Redesigning a minibinder against a TrmB domain protein

The target is the transcription regulator TrmB N-terminal domain-containing protein from Candidatus Marsarchaeota.

Target sequence: MLKSLTNFIASDKPDAEDVLMCVLGLRRIEVKAYFELLKLGSADVKTVSKTLKRSRPTTQRVLQDLVLKGLATRKQIVIGKGGYRYEYQPIPVSKLTEKVETTLQDLSAKMIQSINELYQKIASNQVS

Starting binder: DDEEDEEEEFDRLLDKVLNEADDDEDTRMRKIFMAKMFWGILQELIEEGMDPEIAKEIMEAFLKML

Modelled complex:
């Protein structure tokens, strides 16, 4: 990883939410939901809806998207009389950090490869 | 060449591309992050010997694809 790239990002001082949104492709509400789950340990839609101050349908979609994106897991809790609810648990921060690091490494490698290929094409055309 | 440095030119071009797109806030922020990352990589490659004029062409091409 190039040093100046890391310094460039740090010099703008993006907060953790901005980094997660940009690197992992998350919406701001998804990042907030993840951190609320971290504080709670696990929670159902009703609880997260209250802390996010969003409707239950919106919150349910956010939590389902976190599961789809691999940032949370879901467990069914039986509540009797044929009913149930889902409880969501966030992945630990160490796993989130690993996802960020892996994604940045892959993106940097792809950008460098693309830059080198373009550079070679341009330089070759100038020589011919 | 004169007082306008390459960082100011980068910022100006990035702003132009972002203002021409009708993106939501999240998409706009991701584009800014990607553009700054790409620019930083190019600056490192210039320090390692890449021709700055070619690097400028690459950066402009990238910004137009955002």

All structures and binding effects described here were predicted by computer, not measured.

Round 1 made the replacement F33I in helix 2 of the starting binder, where Phe33 rested against target Cys22, Val23 and Leu104. This was predicted to be a strongly affinity-reducing change, so the starting design remained the template (the best design so far). No reliable complex emerged. Isoleucine is also hydrophobic, but probably could not cover the same surface as the ring.

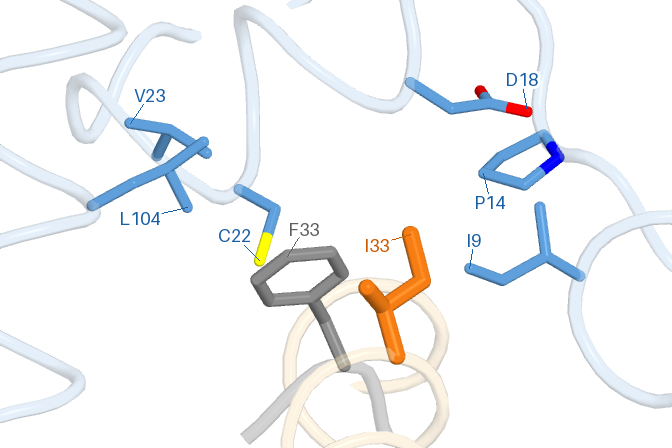
F33I near target Cys22, Val23 and Leu104, with the old side chain gray, the new one orange and target residues blue. The close-ups each come from a single predicted structure, whose polar contacts are dashed; some don't hold up in repeat predictions, and the text doesn't count them.

Round 2 combined D26N, E44L and L45I in helix 2. Asp26 touched target Met21, Glu44 grazed target Leu2, and Leu45 met target Ile115. Honestly, the mutant looked like a big step backward in the prediction. It had no trustworthy placement, so no single replacement could be blamed.

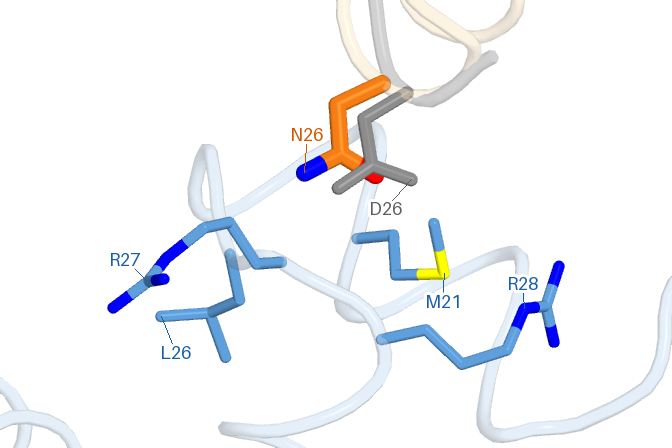
D26N laid onto the template's pose, near target Met21 and Arg28.

Round 3 tried R30H, G40H and I41F along the same helix. Arg30 lay against target Cys22, Gly40 brushed target Ser4, and Ile41 sat among target Met111, Ile112 and Ile115. The computed verdict was a probable impairment, and a large one. No dependable pose was found. Two bulky rings side by side may have crowded the interface.

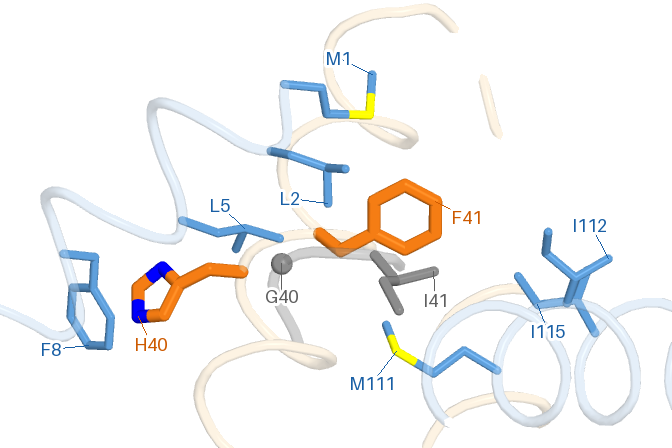
I41F and G40H with target Leu5, Phe8, Met111, Ile112 and Ile115.

Round 4 brought L42Y in helix 2, with M50I and D51F in the following loop. Leu42 contacted target Ile115, Met50 spanned target Ile115 and Tyr119, and Asp51 only just reached that tyrosine. Applied to this binder, the set was predicted to be very detrimental to binding. The complex was too uncertain to show why.

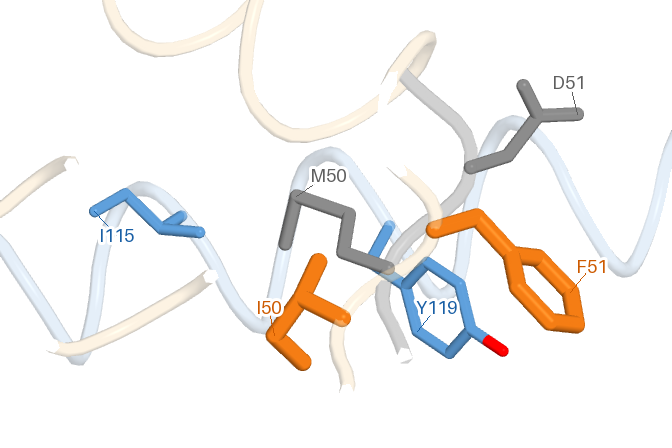
M50I and D51F beside target Ile115 and Tyr119.

Round 5 tested R30K, K36Q and L42E. Arg30 and Leu42 touched target Cys22 and Ile115 respectively, while Lys36 leaned on target Phe8 and formed a salt bridge with target Asp12. Predicted binding showed a heavy loss relative to the template, with no convincing pose. Removing a charge pair and putting a carboxylate beside a hydrophobic residue were both plausible costs.

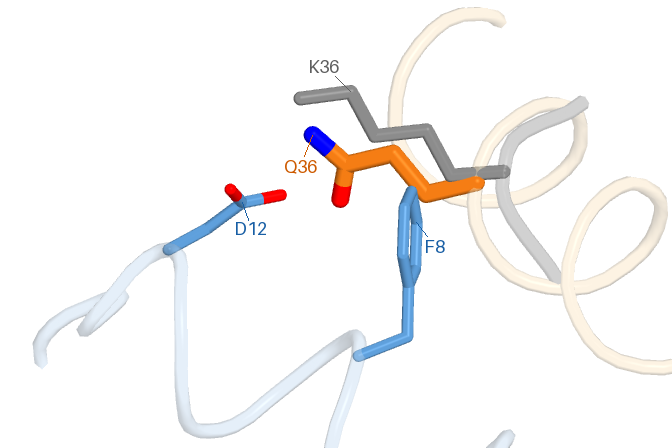
K36Q laid onto the template's pose, with target Phe8 and Asp12.

Round 6 joined E25N, F33I and E44S. Glu25 had no lasting contact, Phe33 covered target Cys22, Val23 and Leu104, and Glu44 skimmed target Leu2. The combination was modelled as sharply affinity-reducing, and the binder could not be placed reliably. F33I had done the same alone, so it may have been sufficient here.

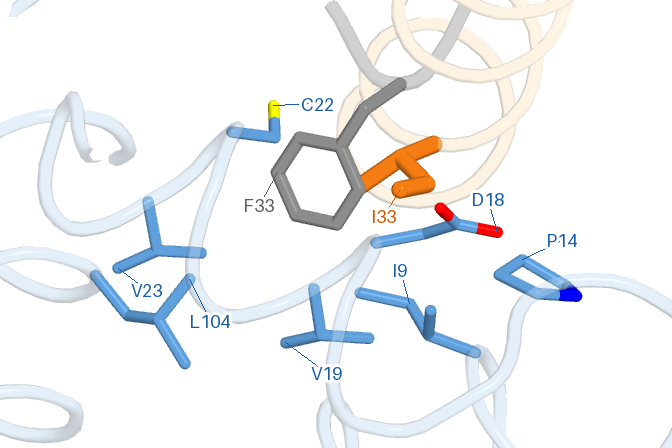
F33I with target Val19, Cys22, Val23 and Leu104.

Round 7 made M37Y in the middle of helix 2, where methionine touched target Leu5, Leu107, Ser108 and Met111. In the prediction it looked like a wash, and it was not kept. Tyrosine exchanged target Leu5 for Leu104 and hydrogen-bonded to target Ser108. There was evidently room for a ring, though the bond may only have repaid the cost of taking the hydroxyl out of water.

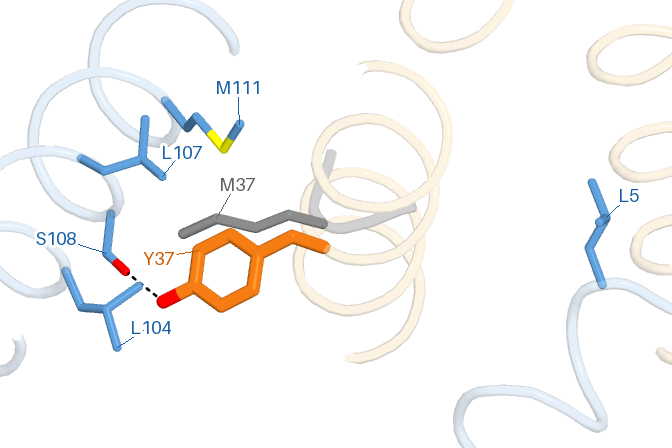
M37Y among target Leu5, Leu104, Leu107, Ser108 and Met111.

Round 8 tried I41H, at the isoleucine facing target Met111, Ile112 and Ile115. The computed call was probable severe impairment. No credible complex formed, perhaps because a polar ring suited this hydrophobic patch poorly with the binder's other residues as they then were.

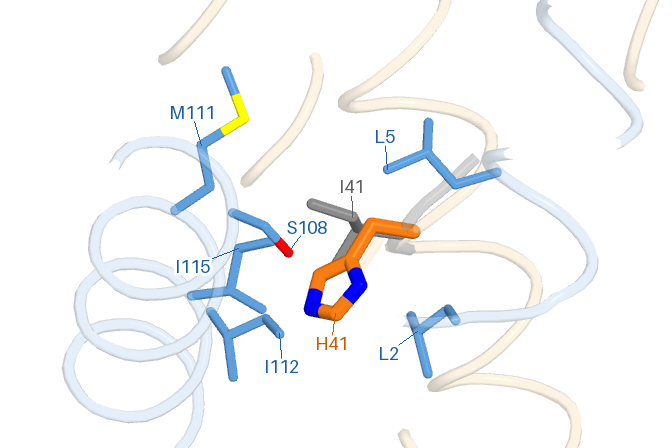
I41H laid onto the template's pose, near target Ser108, Met111, Ile112 and Ile115.

Round 9 made F62Y in helix 3, where Phe62 had no consistent target contact. It was predicted to be beneficial for binding and became the template. Tyr62 just grazed target Met111, too light a contact to explain the gain. It may have helped the binder's helices settle against each other.

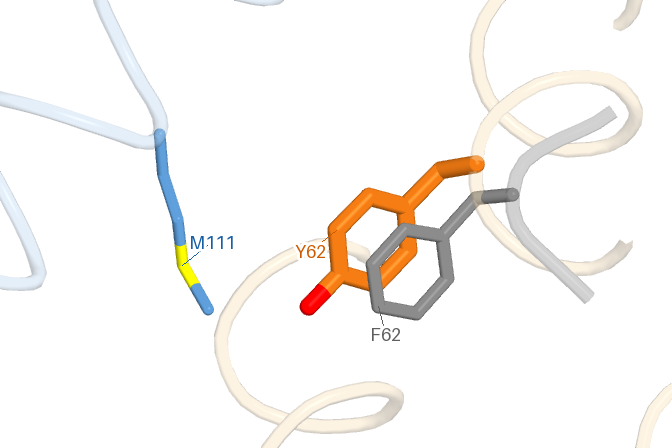
F62Y near target Met111.

Round 10 applied I41H to the new template, in which Ile41 touched target Met111 and Ile115. The result for predicted binding was a large loss. The pose was again unreliable, so Tyr62 was apparently not enough to accommodate histidine here.

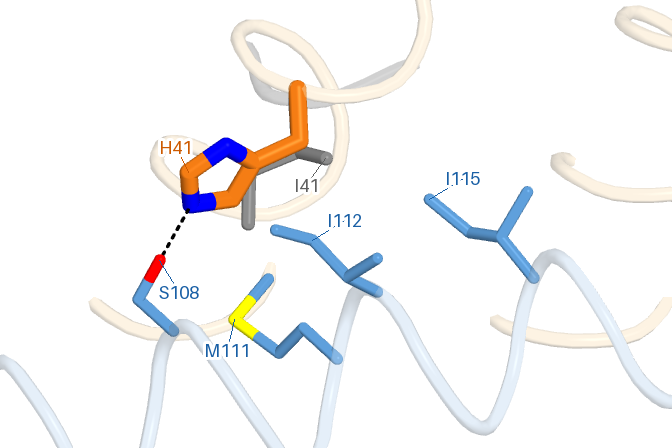
I41H with target Ser108, Met111, Ile112 and Ile115.

Round 11 combined E4Q and E6L in helix 1 with I58L in helix 3. Glu4 brushed target Met1, Glu6 had no regular partner, and Ile58 nestled against target Ile115, Leu118 and Tyr119. This variant was computed to reduce affinity greatly, and gave no dependable complex. Leucine's different branching might have spoiled the fit, but the helix 1 replacements could also have been responsible.

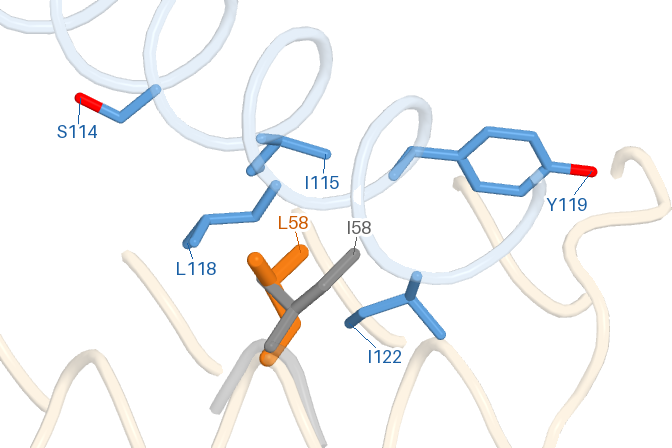
I58L laid onto the template's pose, near target Ile115, Leu118 and Tyr119.

Round 12 tried E3H in helix 1 with D26P and Q43W in helix 2. Glu3 grazed target Leu2, Asp26 touched target Met21, and Gln43 made no lasting contact. The modelled mutant looked like a step backward. The binder shifted, Pro26 met target Arg27, and neither His3 nor Trp43 engaged the target. Binder Arg30 gained a hydrogen bond to the backbone of target Val23, but Met29 lost target Met21 and Lys36 lost target Phe8. The lost packing probably outweighed the additions.

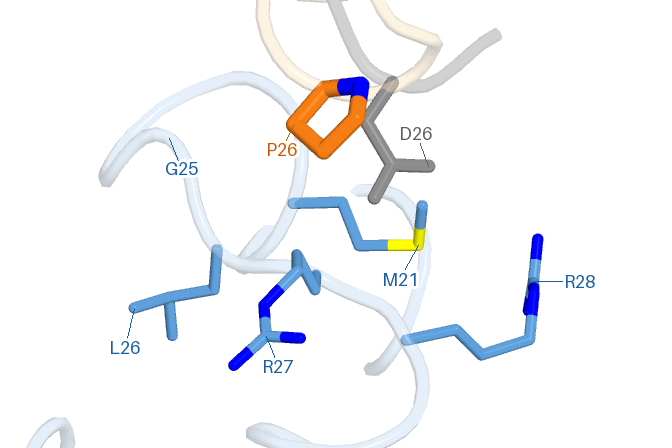
D26P near target Met21, Arg27 and Arg28.

Round 13 tested F38A and G40H in helix 2 with A61S in helix 3. Phe38 lay on target Met111 and Ile115, Gly40 had no stable contact, and Ala61 touched target Leu118. The prediction pointed to major impairment, with no reliable placement. Stripping away a hydrophobic ring was one likely cost, although G40H had now appeared in two badly performing sets.

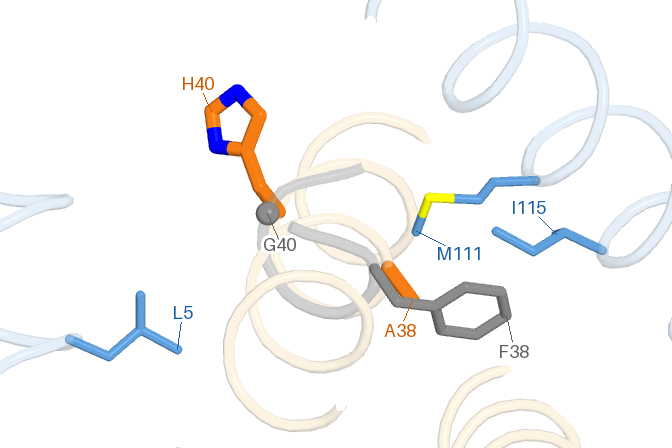
F38A and G40H with target Leu5, Met111 and Ile115.

Round 14 brought D11E in helix 1 with M34F and M37F in helix 2. Asp11 had no steady partner, both methionines touched target Leu107 and Met111, and Met37 also reached target Ser108. The set was predicted to benefit binding, and all three entered the template.

Phe37 kept the methionine's partners and added target Leu5 and Leu104, Phe34 turned to target Cys22, and Glu11 stayed off the interface. Binder Asp26 gained a salt bridge with target Arg28. Binder Arg30 picked up target Met21 and moved its hydrogen bond from the backbone of target Cys22 to that of Leu26, while binder Phe38 lost target Met111. The rigid rings probably filled the hydrophobic surface better than flexible methionines, but no replacement was tested alone.

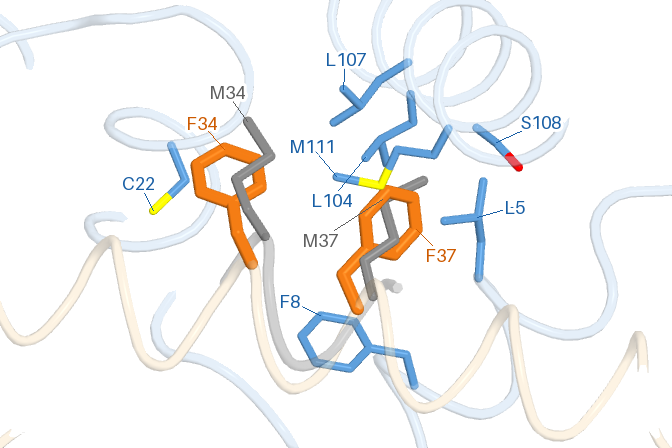
M37F and M34F with target Leu5, Cys22, Leu104, Leu107 and Met111.

Round 15 tried D26Q, M29Y and F37Y. Asp26 held target Met21 and Arg28, Met29 touched target Asp18, Met21 and Cys22, and Phe37 filled the patch around target Leu104 and Met111. Computed binding fell far below the template's, leaving no convincing pose. Tyr37 had been tolerated in an earlier background, so the lost salt bridge or the bulk at position 29 seemed likelier causes.

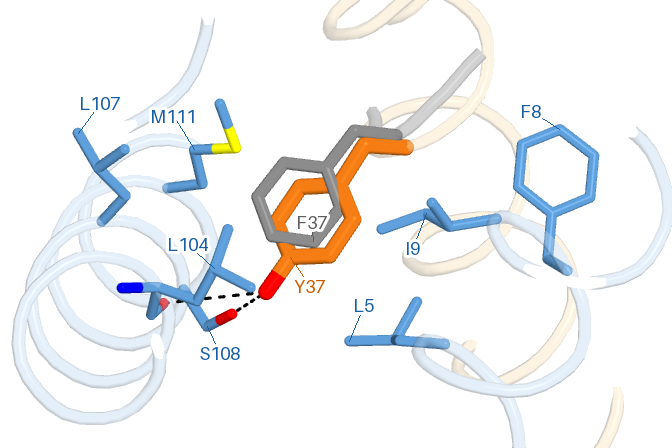
F37Y among target Leu5, Leu104, Leu107, Ser108 and Met111.

Round 16 combined I41H and L45F with I54M in helix 3. Ile41 touched target Ser108, Met111, Ile112 and Ile115, Leu45 met target Ile115, and Ile54 lay along target Tyr119, Ile122, Ala123 and Gln126. The variant was predicted to be affinity-neutral and was not kept.

His41 hydrogen-bonded to target Ser108 and reached target Met1 but left Ile115, while Phe45 covered target Ile112, Ile115 and Asn116. Met54 retained only target Tyr119 and Ile122. Histidine may have become acceptable because Phe45 covered the surface it vacated, or because the round 14 replacements had reseated the helix.

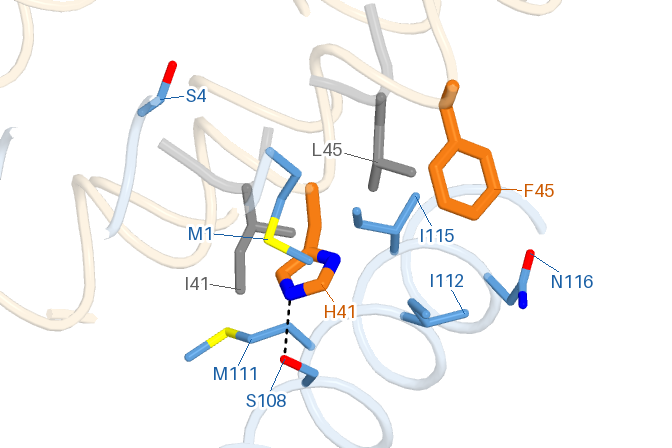
I41H and L45F with target Ser108, Ile112, Ile115 and Asn116.

Round 17 paired I41H and L45F with E47R, also in helix 2. Ile41 and Leu45 started from the same contacts around target Ile115, and Glu47 had no lasting partner. The computed verdict was a probable improvement, and this became the template.

His41 again bonded to target Ser108, and Phe45 again covered target Ile112, Ile115 and Asn116. Binder Phe38 regained target Met111, while Glu44 lost target Ser4 and Ile54 lost target Ala123. Arg47 made no consistent contact. The edge over round 16 could have come from keeping Ile54, from the charge reversal on a very acidic binder, or from both.

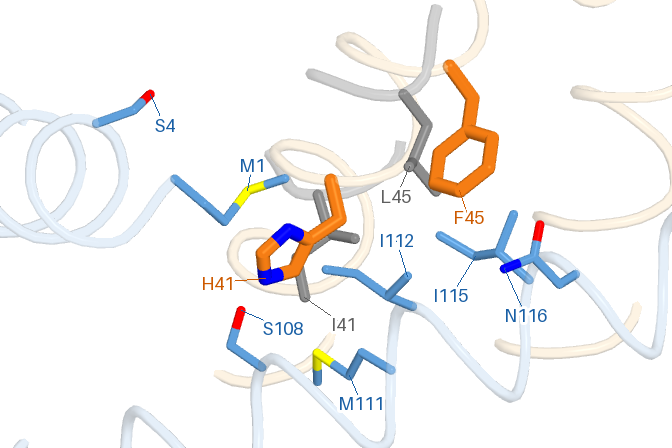
I41H and L45F beside target Ser108, Met111, Ile112, Ile115 and Asn116.

The round 17 design was the best overall, predicted to bind far better than the start. It carried D11E, M34F, M37F, I41H, L45F, E47R and F62Y.

Final binder: DDEEDEEEEFERLLDKVLNEADDDEDTRMRKIFFAKFFWGHLQEFIREGMDPEIAKEIMEAYLKML

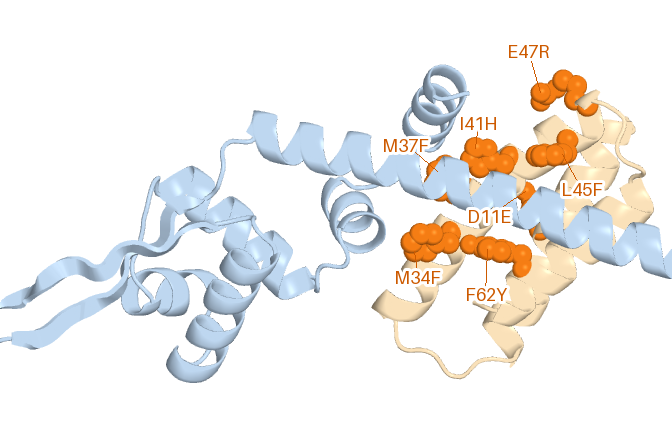
The final complex, with the target pale blue, the binder pale orange and side chains that differ from the start as orange spheres.

The predictions favor a binder whose helix 2 presents a broad aromatic face: Phe33 and Phe34 around target Cys22, Phe37 against target Leu5, Leu104, Leu107 and Met111, and Phe38 and Phe45, alongside Leu42, around target Ile115. Hydrophobic Met29 covers target Met21, while Met50, Ile54, Ile58 and Ala61 extend the interface over target Leu118, Tyr119 and Ile122. They favor polar interface residues that have a partner, namely Asp26 with target Arg28, Arg30 with the target backbone, and His41 with target Ser108. Tyrosine is preferred to phenylalanine at binder position 62, for unclear reasons.

The clearest things to avoid are isoleucine at binder position 33 and histidine at 41 on its own, since His41 was accepted only in designs carrying Phe34, Phe37 and Phe45. Replacing Asp26 or Arg30, shrinking Phe38, enlarging Gly40 and making Leu42 polar also look risky, though these were only tested in combinations.